Student: The target is the DUF1330 domain-containing protein from Pelistega ratti: MAAYIVMHIEVSNPAQYEQYKVLSSLAMKAHDAKILVRGGEEIVLEGESLKRTVIMEFPSVKAAQSFYHSSQYRRARNVREGAAKVDMCIIQGI

The starting antibody Fv is: VH: QVQLTESGPGLVAPSQSLSITCTVSGFSLTDKFVHWVRQPPGKGLEWLVVIIRKDQPTYNSALKSRLSISKDNSKSQVFLKMNSLQTDDTAMYYCARGVQLAYWGQGTTLTVSS VL: DIELTQSPATLSVTPGDSVSLSCRASQSVDTFLHWYQQKSHESPRLLIKYDDLPESGIPSRFSGSGSGTDFTLSINSVETEDFGMYFCQQSKFNPYTFGGGTKLEIK

The two are predicted to dock like this:
């Protein structure tokens, strides 16, 4: 069953955050991540904006964990340090 | 084929202001990074500014008070404005595209002289 | 500003030699270090991004290594078209800065 990484991101340093996206794109490609949403337009229906949203699909929770802890994504996370506030989780699909 | 072409006045007197234009083709300016970088004669490279489609421009903090960048998507052009020119602003001025400056124009020479 | 110190300033070699060009940062730039080539009368060309990731289309004889403060560009078996200037550049801190360059020239 597929699993999903859901991210909500408040970007404070846009130029630095874009450098993270270069490295995160390489990590996503290396780990069979399917990008479903990457900063798409938000239409707020209730409550407050979730800011920037990224949704990635993985074949399993284990695959999503392997991506997150990989050397490729660890390099990307280091590049992101200080450029954004990130809430990020893995969600099991049905 | 991606192309960037810089154009400017060539020669300007000290204390004046100028505009240097980067004209692009082979891609849409929408959501693309464009940098300005200069190179004084016989010297190294100095980064000036980047403009990103979604966010505010980021200026070299040492030069921010003299620089402004803008763009016109319908004309495929990016503009660099510089105030209070001095002789040490004499350089080749390049525009470049990409987060890591992967595509460069040929450059345009600016000479600041009386 | 982050100072990038490149050494040597000039490197004189014969085609076929293998060489290493050094870039030292005044403080850690983590993986935010890139390498450019600039041949005479040409614009700069991106070779290596993020210390060791080659740009598309770059010959395999070019490689990058290092991290933090000490970085190396290696050219295995220099070819005649490789002569020119080589610059490192950091993108961690504003302003982005370039090194002073290493001139690779024929002996």
């Amino acid at each position: 069953m597929a699993a999903y990484i859901v991210m909500h991101i408040e970007v404070s340093n846009p130029a630095q955050y874009e450098q993270y996206k270069v490295l995160s794109s390489l990590a996503m490609k290396a780990h069979d991540a399917k990008i479903l949403v990457r900063g798409g337009e938000e239409i707020v229906l209730e409550g407050e904006s979730l800011k920037r949203t990224v949704i990635m699909e993985f074949p399993s929770v284990k695959a999503a964990q392997s991506f997150y802890h990989s050397s490729q994504y660890r390099r990307a996370r280091n590049v992101r340090e200080g450029a954004a506030k990130v809430d990020m989780c893995i969600i099991q699909g049905i | 084929q991606v192309q960037l072409t810089e154009s400017g006045p060539g020669l300007v007197a000290p204390s004046q202001s100028l505009s240097i234009t980067c004209t692009v083709s082979g891609f849409s300016l929408t959501d693309k990074f464009v940098h300005w970088v200069r190179q004084p004669p016989g010297k190294g490279l100095e980064w000036l500014v980047v403009i990103i489609r979604k966010d505010q421009p980021t200026y070299n903090s040492a030069l921010k008070s003299r620089l402004s960048i803008s763009k016109d998507n319908s004309k495929s052009q990016v503009f660099l404005k510089m105030n209070s020119l001095q002789t040490d602003d004499t350089a080749m001025y390049y525009c470049a595209r990409g987060v890591q400056l992967a595509y460069w124009g040929q450059g345009t020479t600016l000479t600041v002289s009386s | 500003d982050i100072e990038l110190t490149q050494s040597p300033a000039t490197l004189s070699v014969t085609p076929g030699d293998s060489v290493s060009l050094s870039c030292r940062a005044s403080q850690s730039v983590d993986t935010f270090l890139h390498w450019y080539q600039q041949k005479s009368h040409e614009s700069p060309r991106l070779l290596i991004k993020y210390d060791d990731l080659p740009e598309s289309g770059i010959p395999s004889r070019f490689s990058g290594s290092g991290s933090g403060t000490d970085f190396t560009l290696s050219i295995n078996s220099v070819e005649t078209e490789d002569f020119g200037m080589y610059f490192c550049q950091q993108s961690k801190f504003n302003p982005y800065t370039f090194g002073g360059g290493t001139k690779l020239e024929i002996k």

Where do they meet?

Tutor: On a helical surface. H: and L: mark the antibody's heavy and light chains, each numbered sequentially; unprefixed residues are the target's. Gln19 hydrogen-bonds with L:Tyr50, L:Ser91 and L:Tyr96, while Arg75 forms a salt bridge with L:Asp52. All structures and binding changes here are computed, with no measurement to confirm them.

Student: Would you keep the L:K92Y mutant or drop it?

Tutor: Drop it; predicted binding suffers badly. L:Lys92 in CDR-L3 has no steady target contact, yet tyrosine leaves no reliable pose. The contacts don't explain why.

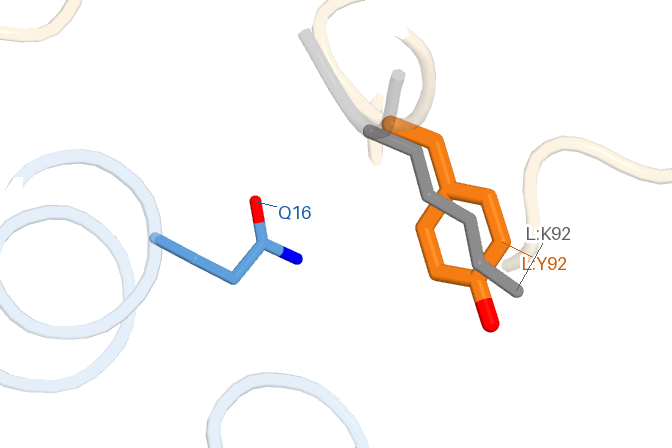
L:K92Y near Gln16, with the old side chain gray, the new one orange and target residues blue. Dashes in these pictures mark polar contacts in a single prediction; only those that persist from model to model count as bonds in the text.

Student: What is the expected outcome of L:L53P?

Tutor: Probably much weaker binding. L:Leu53 only grazes Leu23, Leu26 and Arg75, but the mutant's placement is uncertain. Proline may distort CDR-L2, which also carries L:Tyr50 and L:Asp52.

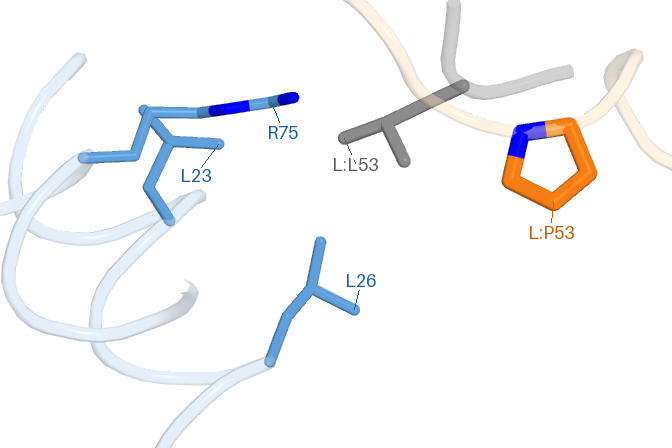
L:L53P laid onto the earlier pose, with Leu23, Leu26 and Arg75.

Student: Is binding better after H:V99T with L:D52S, or not?

Tutor: It's predicted to be worse, with no dependable pose. H:Val99 sits against Glu18, Gln19 and Val22. Threonine adds polarity there, and serine removes the charge paired with Arg75. Either could be responsible.

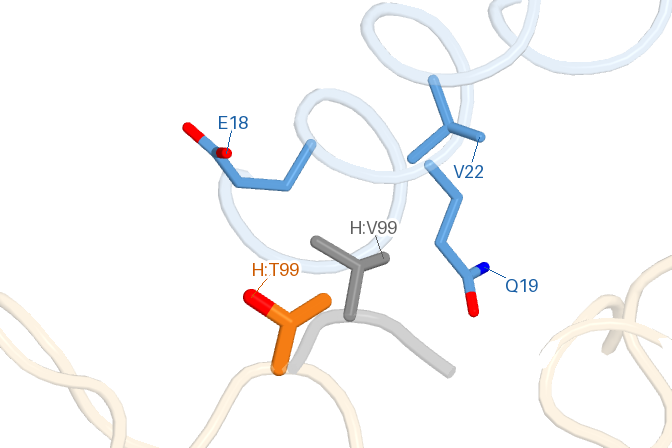
H:V99T with Glu18, Gln19 and Val22.

Student: What happens if we go with L:L53F and L:Y96W?

Tutor: Predicted binding gets far weaker, and the pose is unresolved. Both side chains grow, and tryptophan lacks the hydroxyl L:Tyr96 offers Gln19. This pair alone can't apportion the blame.

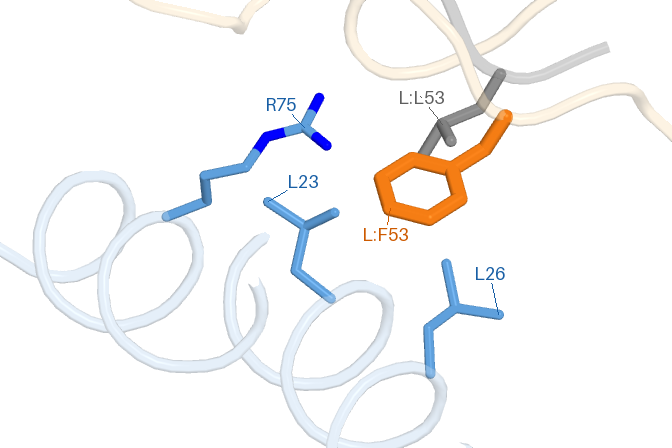
L:L53F with Leu23, Leu26 and Arg75.

Student: Does L:D30N with L:F32L bind less well than the baseline?

Tutor: No, it's predicted to bind far better and becomes the baseline. In CDR-L1, L:Asn30 brushes Asn78 and Val79, where aspartate had no steady contact. L:Leu32 keeps phenylalanine's packing on Gln19 and Val79 but gives up Gln16. Meanwhile H:Gln100 gains a hydrogen bond to Gln19, and L:Tyr50 switches to bonding that residue's backbone. A smaller side chain or the lost charge may let the loop settle.

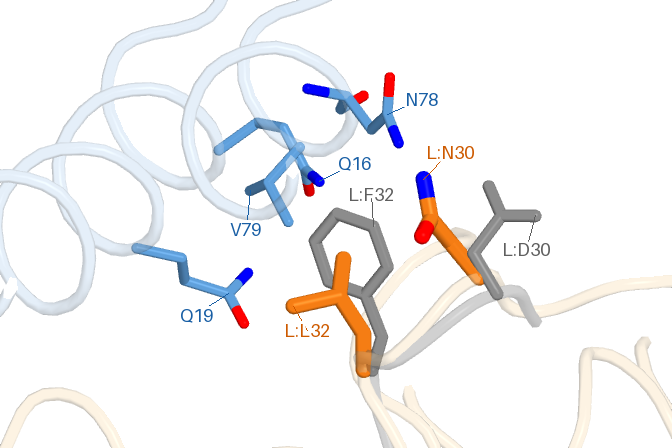
L:F32L and L:D30N with Gln16, Gln19, Asn78 and Val79.

Student: Keep or drop H:I52K, L:L32Y and L:Y50F together?

Tutor: Drop them; modelled binding falls sharply, with no trustworthy pose. Lysine brings charge near Pro14 and Ala15, tyrosine puts a ring back at L:32, and phenylalanine removes the L:Tyr50 hydroxyl, a likely partner for the Gln19 backbone.

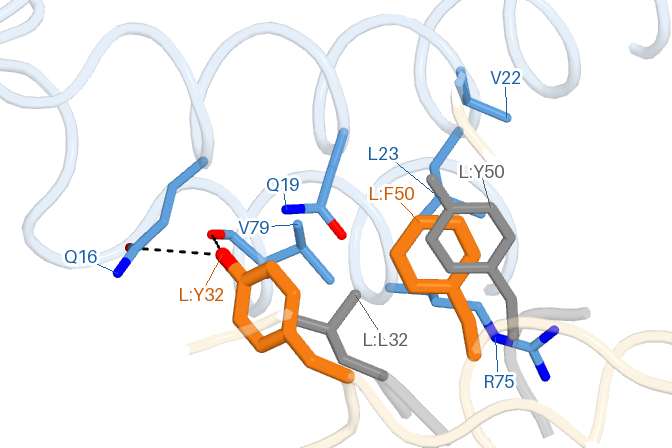
L:Y50F and L:L32Y with Gln19, Val22, Leu23, Arg75 and Val79.

Student: What should we expect from L:L53Y?

Tutor: Probably diminished binding. Tyrosine rests against Leu23 and Leu26, which leucine hardly reached, but L:Tyr50 loses its hydrogen bond to the Gln19 backbone. Extra packing at this edge may disturb the neighbouring fit.

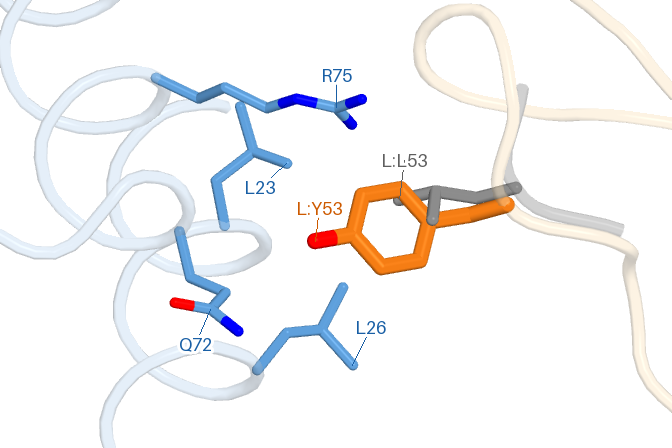
L:L53Y with Leu23, Leu26, Gln72 and Arg75.

Student: Do L:N30Q, L:L32F and L:S91R make binding better?

Tutor: No, far worse in the prediction, and no clear pose emerges. All three enlarge side chains facing the target. L:Ser91 hydrogen-bonds closely with Gln19, so arginine could crowd that spot, though its effect isn't isolated.

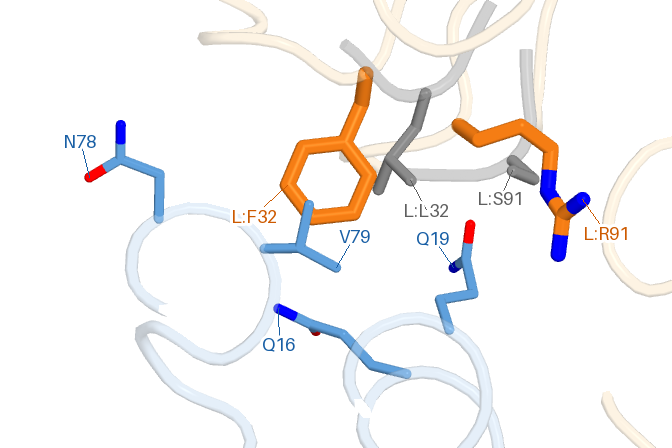
L:L32F and L:S91R with Gln16, Gln19, Asn78 and Val79.

Student: What happens with H:V99L, L:L32M and L:D52F?

Tutor: Expected binding weakens greatly, leaving the pose uncertain. Leucine and methionine reshape the packing around Gln19, and phenylalanine cannot form the Arg75 salt bridge.

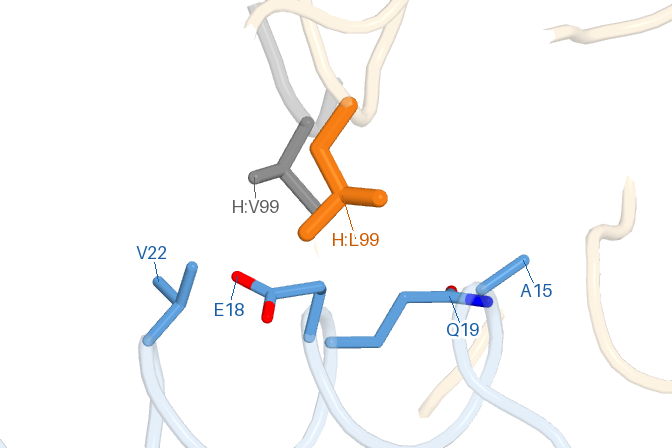
H:V99L with Ala15, Glu18, Gln19 and Val22.

Student: Does the mutant with L:D52E, L:S91N and L:K92L bind less well?

Tutor: Yes, far less well by prediction. L:Glu52 still pairs with Arg75, L:Asn91 still bonds Gln19, and L:Leu92 skims Gln16 as lysine did. L:Tyr50 gains a hydrogen bond to Gln19 but loses its backbone bond to Arg75. The longer polar side chains may preserve their partners while shifting the fit.

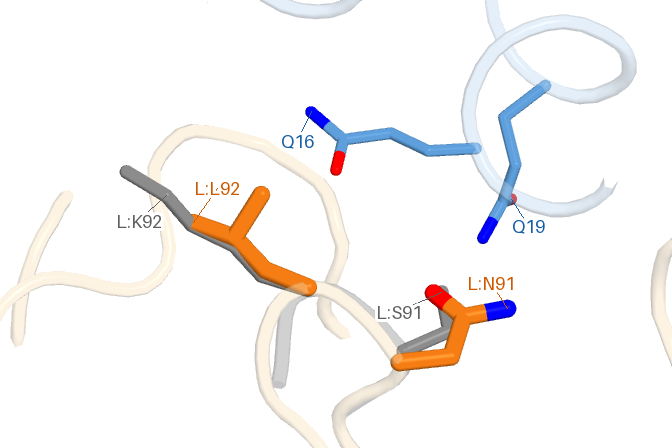
L:S91N and L:K92L with Gln16 and Gln19.

Student: Would you keep H:Q100E?

Tutor: Keep it as the new baseline; predicted binding improves. Yet this CDR-H3 residue trades its Gln19 hydrogen bond for a faint touch on Val22, and L:Tyr50 loses its bond to the Gln19 backbone. The contacts don't account for the gain, and that bond evidently isn't essential.

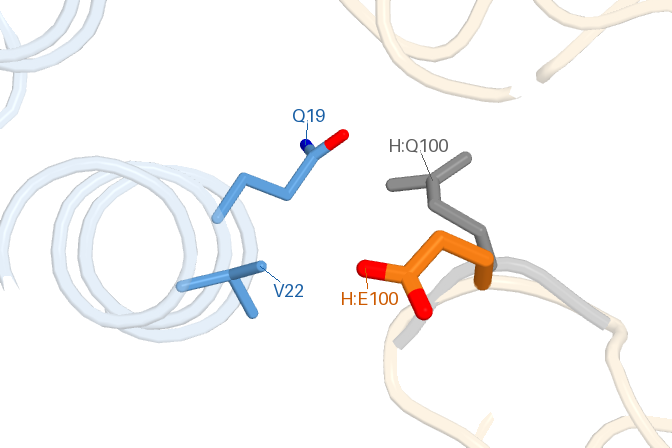
H:Q100E with Gln19 and Val22.

Student: What is expected of L:T31V with L:Y96W?

Tutor: Probably unchanged binding, so the baseline stays. Valine lies against Arg75 as threonine does, suggesting shape matters more than the hydroxyl. Tryptophan packs against Gln19, which L:Tyr96 by now only brushes.

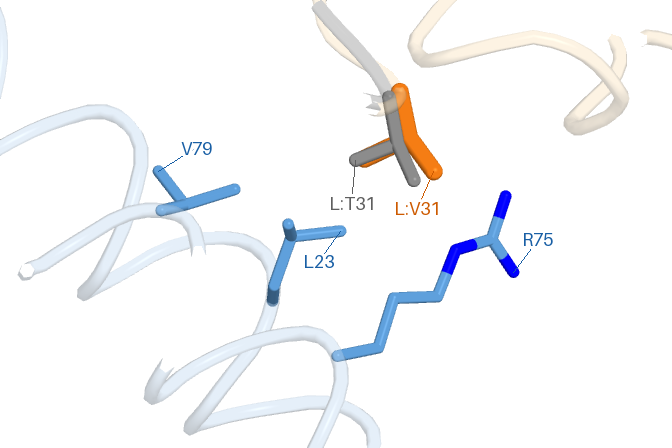
L:T31V with Leu23, Arg75 and Val79.

Student: Is binding better after H:I52M, H:R53K and L:P54L?

Tutor: Better, the prediction says, and all three join the baseline. In CDR-H2, flexible methionine extends isoleucine's packing from Pro14 to Ala15 as well. H:Lys53 loses arginine's salt bridge with Glu18 and remains near the like-charged Lys21. Neither residue at L:54 makes steady contact. The added packing is a plausible cause, but unproven.

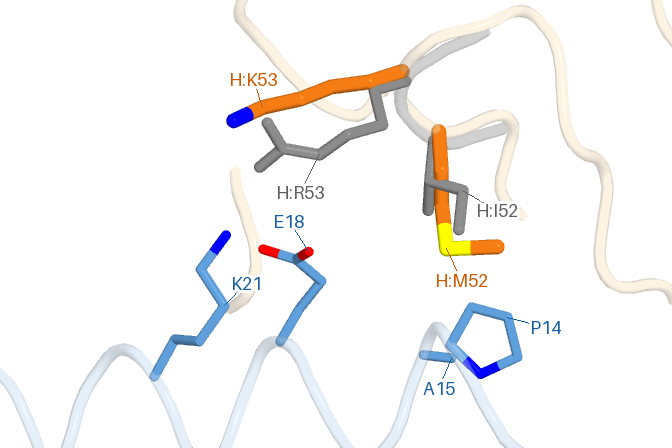
H:R53K and H:I52M with Pro14, Ala15, Glu18 and Lys21.

Student: What happens if we take H:V34I and L:D51A?

Tutor: Predicted binding gets weaker. Neither position contacts the target steadily, before or after. However, L:Asn30 loses the hydrogen bond it now makes to the Asn78 backbone, and L:Thr31 and L:Tyr50 lose their hold on Arg75. The effect looks indirect.

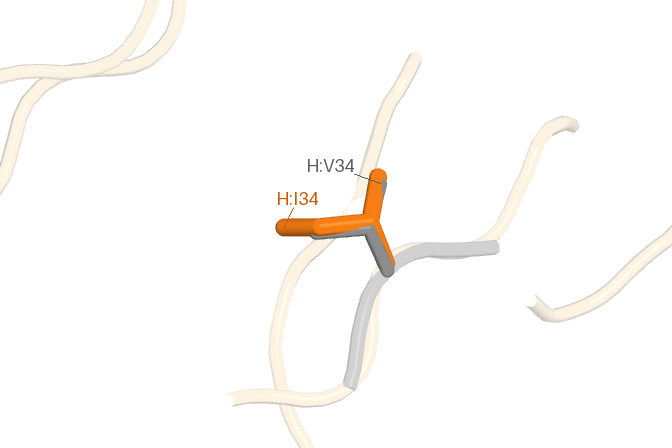
H:V34I, with no target residue close enough to draw.

Student: Does combining H:F33Y, L:Y50L and L:Y96I bind less well?

Tutor: Yes, much less well in the model, with no convincing pose. H:Phe33, which leans on Glu18, gains a hydroxyl, and both tyrosines lose their rings. Leucine may not match the spread of L:Tyr50 over Gln19, Val22 and Leu23, but the mutations aren't separated.

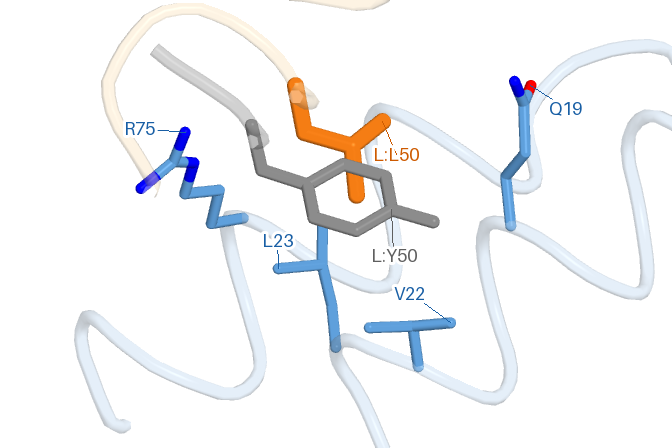
L:Y50L with Gln19, Val22, Leu23 and Arg75.

Student: Keep or drop L:Y96W alone?

Tutor: Either way; predicted binding hardly shifts, and the baseline stays. Tyrosine grazes Ala15 and Gln19, tryptophan just Gln19. Either ring seems to fit at this stage.

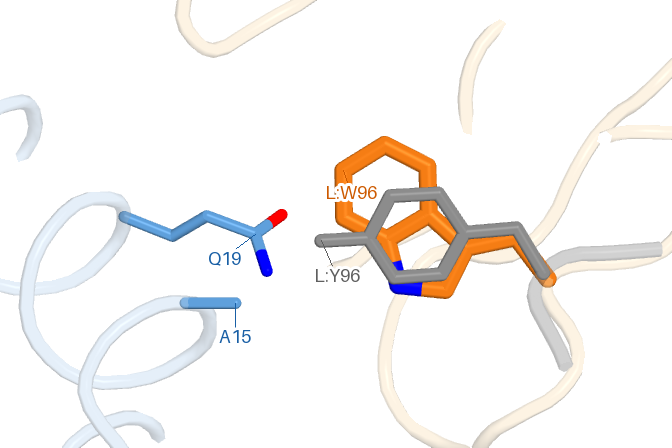
L:Y96W with Ala15 and Gln19.

Student: What is the expected outcome of L:T31V, L:D51A and L:Y96W?

Tutor: Probably about the same, so they aren't carried forward. L:Val31 keeps the Arg75 packing, L:Ala51 newly brushes Arg75, and L:Trp96 stays in light contact with Ala15 and Gln19. Since L:D51A is tolerated here, H:V34I becomes the likelier cause of that earlier loss, though the accompanying mutations differ.

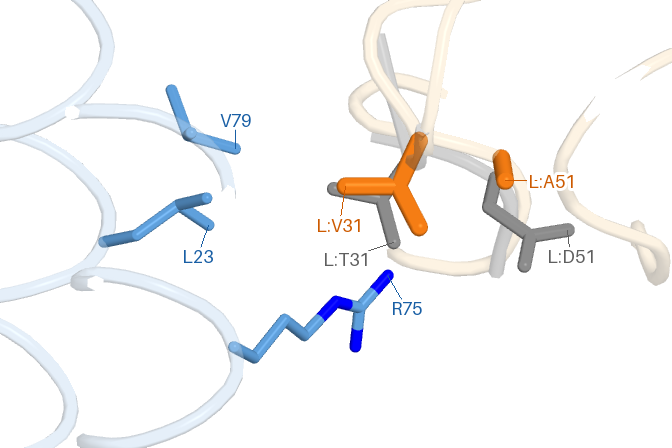
L:T31V and L:D51A with Leu23, Arg75 and Val79.

Student: Which design comes out best overall?

Tutor: The one carrying L:D30N, L:F32L, H:Q100E, H:I52M, H:R53K and L:P54L. It has a confidently modelled interface and is predicted to bind far better than the start: VH: QVQLTESGPGLVAPSQSLSITCTVSGFSLTDKFVHWVRQPPGKGLEWLVVIMKKDQPTYNSALKSRLSISKDNSKSQVFLKMNSLQTDDTAMYYCARGVELAYWGQGTTLTVSS VL: DIELTQSPATLSVTPGDSVSLSCRASQSVNTLLHWYQQKSHESPRLLIKYDDLLESGIPSRFSGSGSGTDFTLSINSVETEDFGMYFCQQSKFNPYTFGGGTKLEIK

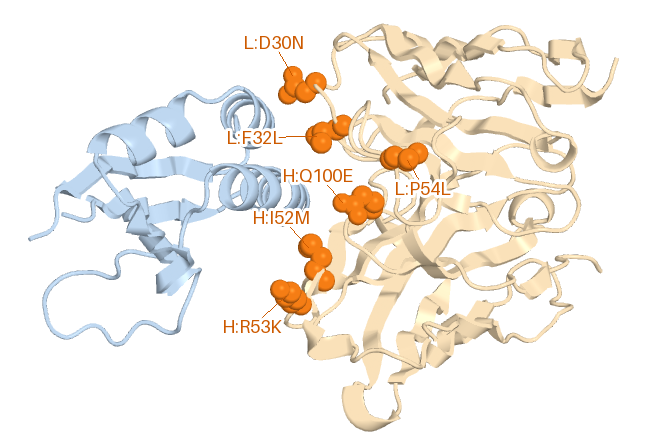
The final complex, target pale blue and antibody pale orange, with changed side chains as orange spheres.

Student: So what does this target want?

Tutor: The predictions favor a close fit around Gln19: small, polar L:Ser91 for hydrogen bonding, compact hydrophobic H:Val99 and L:Leu32 for packing, and aromatic L:Tyr50 reaching Val22 and Leu23. Arg75 suits a short acidic partner, L:Asp52, with threonine or valine at L:31. Neutral L:Asn30 bonds the Asn78 backbone, H:Phe33 covers Glu18, and H:Met52 covers Pro14 and Ala15. Glutamate is preferred at H:100, for unclear reasons.

They disfavor proline or aromatics at L:53 and tyrosine at L:92. Enlarging L:32 or L:91, or replacing L:Tyr50 or L:Asp52, also fares poorly, though that evidence comes only from combined mutations.